The target was the DUF4325 domain-containing protein from Fusobacterium.

Target sequence: MNLVLSKIFETSVLVSPKKALQLCSMVARKIKKGDSVVIDFNGIKATTLAFLYVLFSNIVKECGKDVKSLVSIENASKELKEEFKYLKQNYKELCEKFSHLDVITA

Starting nanobody, numbered sequentially along the chain: EVQLVESGGGLVQAGGSLRLFCAASGFTFSDKDFAWLRQAPGKRREWVADIDDDGKTHYADSVKDRFTISRDNAKNTVSLQMNSLKPEDTAIYFCARLGFWNTLLPRDGDGPNAYWGQGTQVTVSS

Computed backbone of the complex, before any changes:
Amino acid sequence: MNLVLSKIFETSVLVSPKKALQLCSMVARKIKKGDSVVIDFNGIKATTLAFLYVLFSNIVKECGKDVKSLVSIENASKELKEEFKYLKQNYKELCEKFSHLDVITA
Amino acid sequence: EVQLVESGGGLVQAGGSLRLFCAASGFTFSDKDFAWLRQAPGKRREWVADIDDDGKTHYADSVKDRFTISRDNAKNTVSLQMNSLKPEDTAIYFCARLGFWNTLLPRDGDGPNAYWGQGTQVTVSS
């Protein structure tokens, strides 16, 4: 199941933690049905770290170890892949910075 | 074809050293993250060390300051230098290529849904 973010949110720029929560809810519903999910970044020009943190941290929370087989990330631009790398390399620091956002995902 | 091949294992006395190697082929090496995991007989597999594409490392507390993970992007190899070996380090050691989610998950013995080598045996006698 492909979730094409630019079409779902009708935008090329993803900045809102609230939209990240909406997306996580969609992913969780698909996973509960036994589906695997593709999060498709085609058409996305920019994101914020807050959006990415809330999205990825909540997907991990929902899926646990199964995220590795159930959720894939596709079609991100080179620029977005650099943002993903930064998030991965600084995840502990970003977790501390955005800890108030974790409350809204519980 | 993606391959990871471990080598360098063997029998060593406690207090000794070994260096493990992981030869990688079939993919672009330089932008991937790697880990060493180990499994002792009758025990669950455990995370030992990992290294990202920028060379940043993380170690399990049980091996910190004794083991050093490194990478050589020119030779497409990952290495694990193991010093001050203890009988408790006896295990099969596996090299693994990490996926996107692995650095966002707790480091544990379930390891990545990524490619794994066959493993190399390390036996430390007392």

Every structure and binding outcome here came from prediction, not from measurement.

The first round made G111I and P112G in the binder's CDR3, and the pair was predicted to be beneficial. G111 had formed a backbone hydrogen bond to target K68, whereas I111 only grazed it. G112 brushed target K68 and S69, where proline had made no steady contact. Nearby, binder D108 moved its salt bridge from target K65 to K68, and binder D110 and F100 gained backbone hydrogen bonds to target K68 and K88, respectively. The benefit may therefore have come from the loop settling differently. This variant became the current lead.

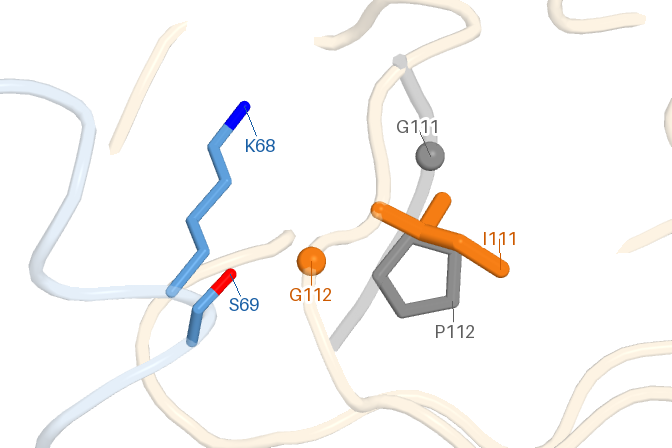
G111I and P112G near target K68 and S69, with the old binder laid onto the new pose, old side chains in gray, new ones in orange and target residues in blue. In every panel, a dashed line is a polar contact in that particular model; some don't hold up in repeat predictions, and the text doesn't count them.

Round two combined F100L, W101F and L104F, and the modelled interaction got much weaker. Binder F100 had rested against target F56, I73, F84 and K88, and binder L104 against target K88 and Y91. Binder W101 had filled a largely nonpolar site including target F56, I59, V60, V67 and V71. The variant could not be placed reliably, leaving its contacts and each substitution's share of the loss unknown.

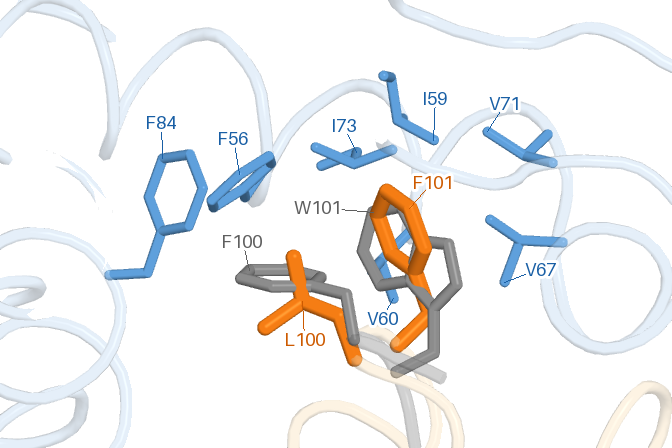
W101F and F100L with target F56, I59, V60, V67, V71, I73 and F84.

F100D and I111M, in round three, were expected to hurt badly. No dependable pose emerged, but I111 had hardly touched the target, so F100D was the likelier cause. Aspartate would put a charge against target F56, I73 and F84, where shedding its water would be costly.

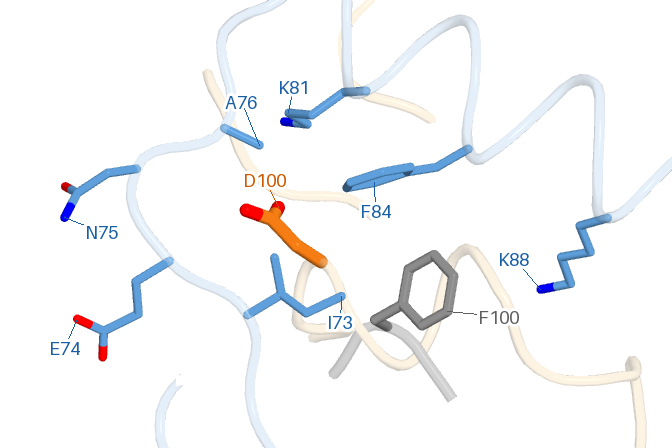
F100D with target residues including I73, F84 and K88.

With D52E, N102Q and L105Q in round four, the binder was far less likely to bind, by the model. Binder D52 and N102 had lightly touched target K85 and K68, respectively, while binder L105 had leaned on that same K68. Polar glutamine may suit lysine's hydrocarbon stem less well than leucine, though the new structure was too uncertain to tell.

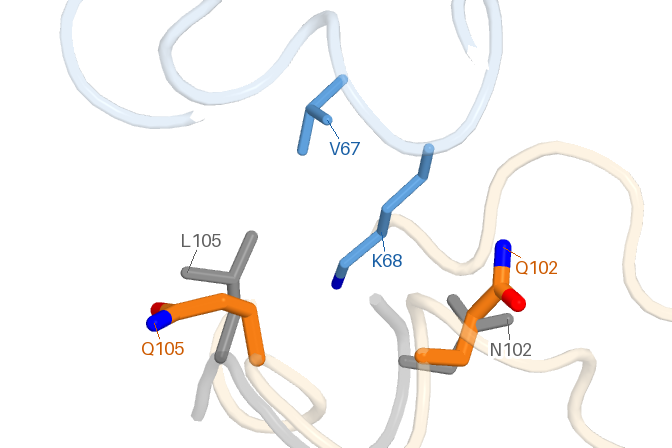
L105Q and N102Q beside target V67 and K68.

Round five tried F100L, L104D and L105I, a set predicted to be strongly deleterious. It removed the ring that lay against target F56 and F84, put a charge where leucine had met target Y91, and reshaped the side chain beside target K68. Lost nonpolar packing was a plausible cause, but there was no trustworthy pose to confirm it.

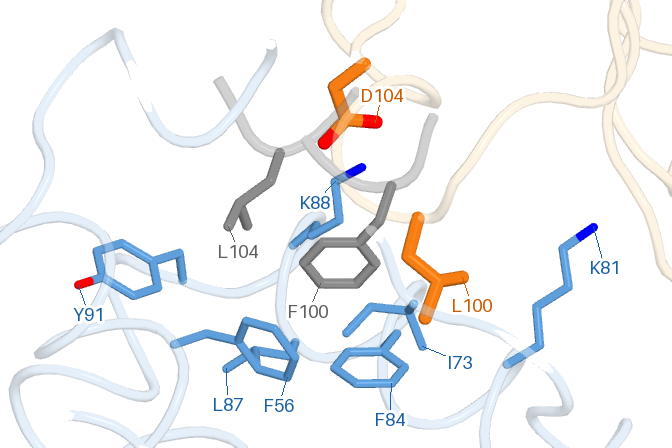
F100L and L104D with target residues including F56, F84, K88 and Y91.

In round six, W101T and G112M made the modelled interaction far weaker. The new contacts could not be resolved. Threonine is probably too small and polar to replace tryptophan among target F56, I59 and V67, and methionine may also have restricted a loop that glycine left flexible.

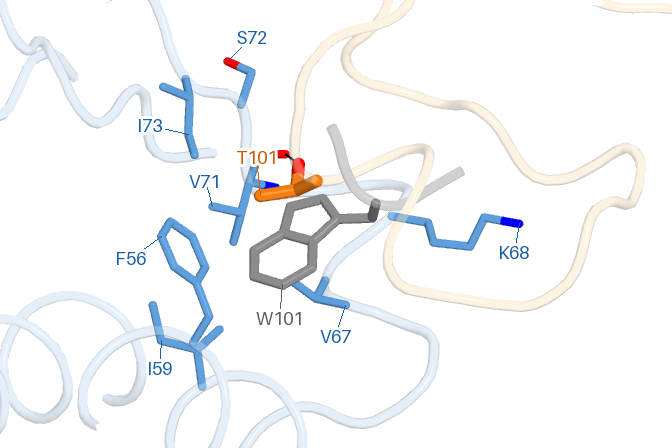
W101T with target residues including F56, I59, V67 and V71.

Round seven paired F100L with D110Y and was predicted to be very harmful. Binder D110 had hydrogen-bonded to target K68 through its backbone, which tyrosine could in principle also do, although the model found no convincing placement. Every variant carrying F100L had fared poorly, suggesting a need for the ring without testing it alone.

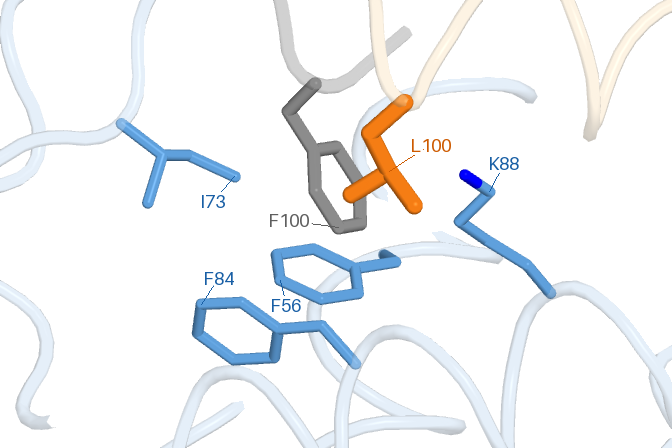
F100L with target F56, I73, F84 and K88.

D53G, D54E and L104I followed in round eight and were expected to hurt considerably. Both aspartates, in the binder's CDR2, had formed salt bridges with target K85. Glycine removed one charge, glutamate extended the other's reach, and isoleucine changed the shape offered to target K88 and Y91. Without a reliable pose, any of these could have been responsible.

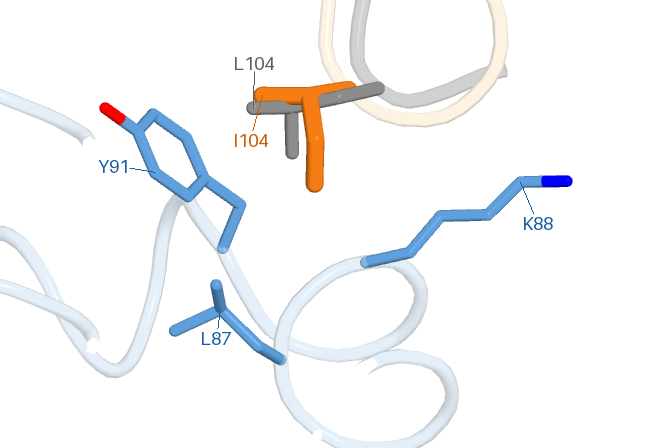
L104I with target L87, K88 and Y91.

Round nine introduced W101Y, P106E and N113Q, and the modelled interaction got stronger. Tyrosine kept tryptophan's packing against target F56, I59, V60, V67 and V71, gave up K68 and I73, and hydrogen-bonded to the backbone of target F56 instead of V71. Binder E106, like proline before it, only skimmed target K68. Binder Q113 stayed against target S69 but lacked asparagine's backbone bond to K68. Elsewhere, binder L104 reached target L87, and binder F100 lost its backbone bond to target K88. No single substitution could be credited, and all three entered the current lead.

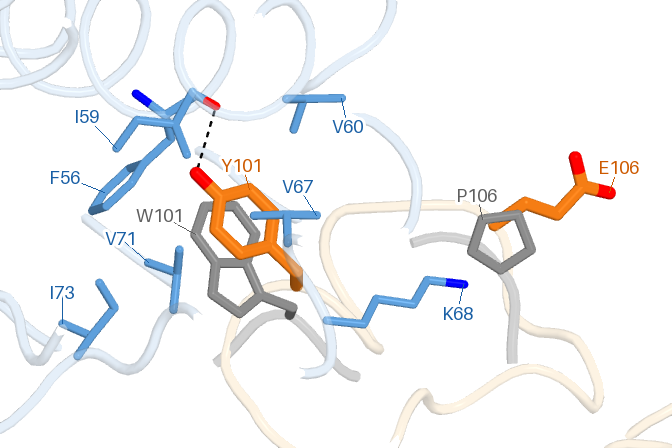
W101Y and P106E with target residues including F56, V60, V67, K68 and V71.

Round ten tested D54R alone, which was predicted to be strongly deleterious. The aspartate had bridged to target K85 while sitting near the like-charged E82. Arginine reversed this, pairing with E82 but bringing positive charge against K85, and binder L104 lost contact with target L87. Complementing the lysine apparently mattered more than complementing the glutamate.

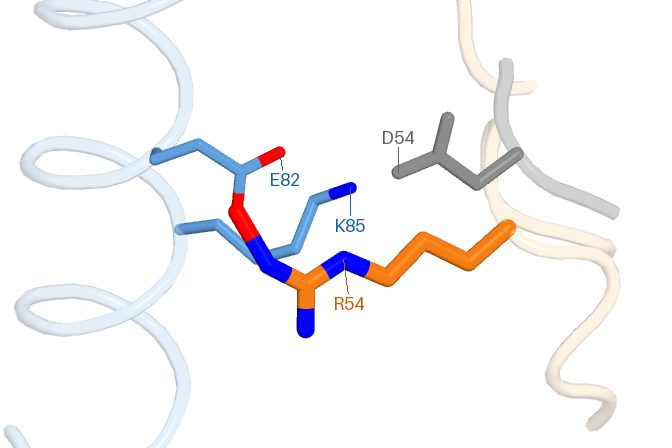
D54R with target E82 and K85.

Y101F, in round eleven, made the binder more likely to bind, by the model. Removing the hydroxyl cost the hydrogen bond to target F56, and contact with I59 also went, but the ring still lay against target F56, V60, V67 and V71. Binder D54 gained a salt bridge to target K78. In such a nonpolar site, the hydrogen bond may not have repaid the cost of burying a polar group. F101 joined the current lead.

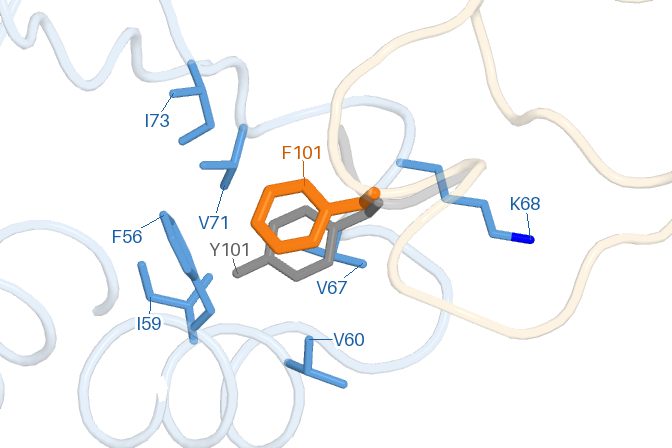
Y101F with target residues including F56, I59, V60, V67 and V71.

Round twelve brought D31Q, D33E and F100Y, together predicted to be harmful. In the binder's CDR1, position 31 remained at the fringe of target K81, while E33 turned a glancing contact with target K88 into a salt bridge. Binder Y100 kept the ring's packing and added a hydrogen bond to the backbone of target F84. However, binder D52 and D54 lost salt bridges to target K85 and K78, respectively, and binder L104 slipped off target L87. Those losses may have outweighed the new bonds.

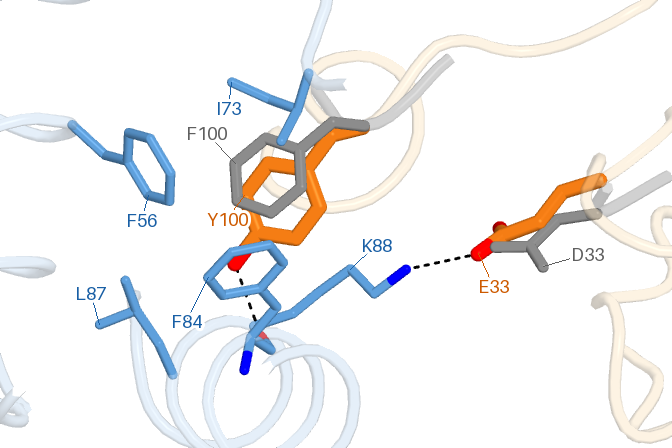
F100Y and D33E with target F56, I73, F84, L87 and K88.

After F101I and T103Q in round thirteen, the modelled interaction was much weaker, and no pose was credible. Isoleucine is nonpolar but may not fill the site around target F56 and V67 as a flat ring does. Binder T103 had both packed against and hydrogen-bonded to target K88, a fit that the longer glutamine could have disrupted.

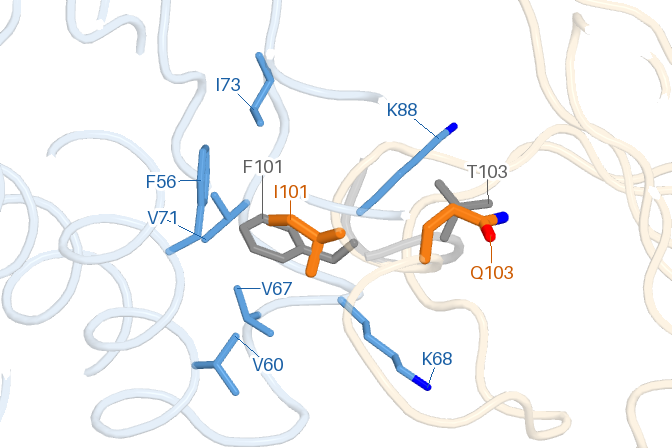
F101I and T103Q with target residues including F56, V60, V67, V71 and K88.

Round fourteen made L104F, D108S and Q113A, which were expected to hurt. F104 kept leucine's contacts and added target F56 and V60, while A113 preserved the packing and backbone bond to target S69. S108 gave up the salt bridge to target K68, the most visible loss, though not necessarily the only cause.

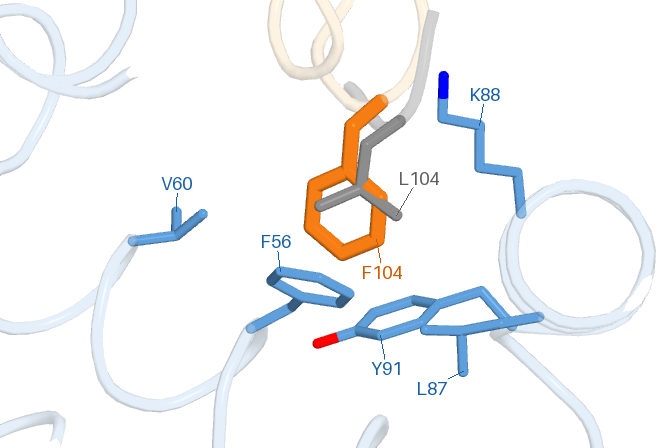
L104F with target F56, V60, L87, K88 and Y91.

On its own in round fifteen, L104M was predicted to be deleterious. Methionine retained target L87, K88 and Y91 and also reached F56, while binder D33 gained a salt bridge to target K88. These contacts did not explain the result, although holding a more flexible side chain in place may have carried a cost.

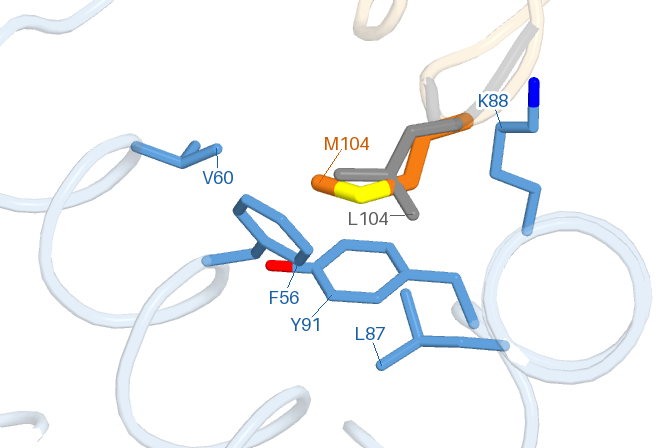
L104M with target F56, V60, L87, K88 and Y91.

Round sixteen combined F101W, L104F and Q113A, leaving the binder much less likely to bind, by the model. Tryptophan regained target I59, K68 and I73 and its bond to the V71 backbone, and binder F104 again reached target F56 and V60. Binder A113 still touched target S69 but lost its hydrogen bond. The two enlarged side chains may have competed for the same space, so broader contact need not have meant a better fit.

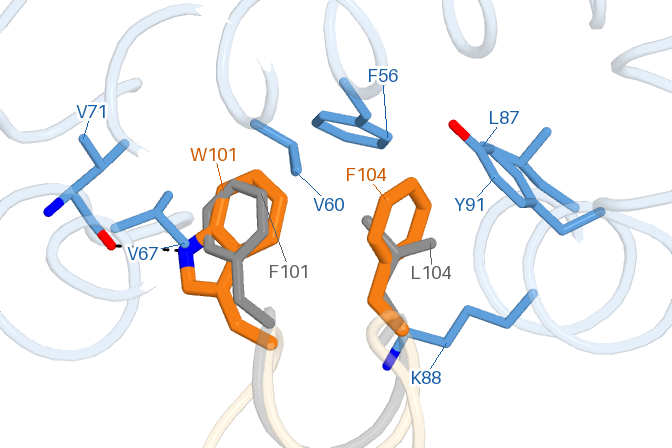
F101W and L104F with target F56, V60, V67, V71, L87, K88 and Y91.

The best design was the one from round eleven, carrying W101F, P106E, G111I, P112G and N113Q relative to the start. It was predicted to be far more likely to bind than the starting nanobody, with moderate confidence in its modelled interface.

Final sequence: EVQLVESGGGLVQAGGSLRLFCAASGFTFSDKDFAWLRQAPGKRREWVADIDDDGKTHYADSVKDRFTISRDNAKNTVSLQMNSLKPEDTAIYFCARLGFFNTLLERDGDIGQAYWGQGTQVTVSS

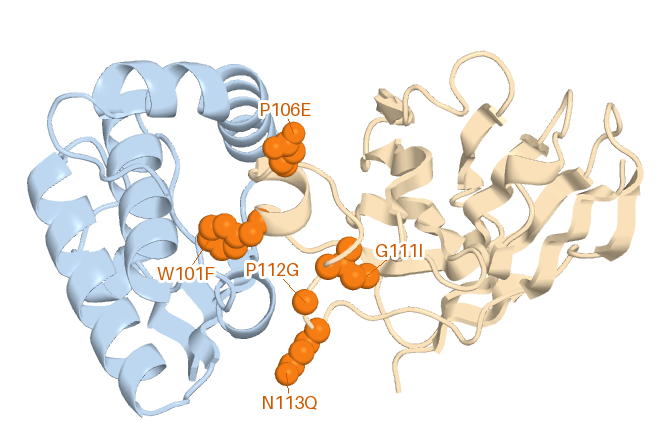
The whole final complex, with the target in pale blue, the binder in pale orange and side chains that differ from the start as orange spheres.

Against this target, the predictions favored a nonpolar CDR3 core: phenylalanine at binder position 100 against target F56, I73 and F84, phenylalanine at 101 against target F56, V60, V67 and V71, and leucine at 104 against target L87, K88 and Y91. Around it, they favored acidic side chains facing lysines, with binder D52, D53 and D54 near target K78, K81 and K85, and binder D108 paired with target K68. Binder T103, L105 and Q113 added supporting contacts with target K88, K68 and S69, respectively.

Single substitutions argued against arginine at binder position 54, methionine at 104, and tyrosine in place of phenylalanine at 101. Combined substitutions suggested, less directly, avoiding nonaromatic residues at 100 or 101, a bulky or charged residue at 104, and removal of the surrounding acids. Overall, the predictions favored a well-fitted core with complementary charges at its edge, and extra contacts alone did not ensure an improvement.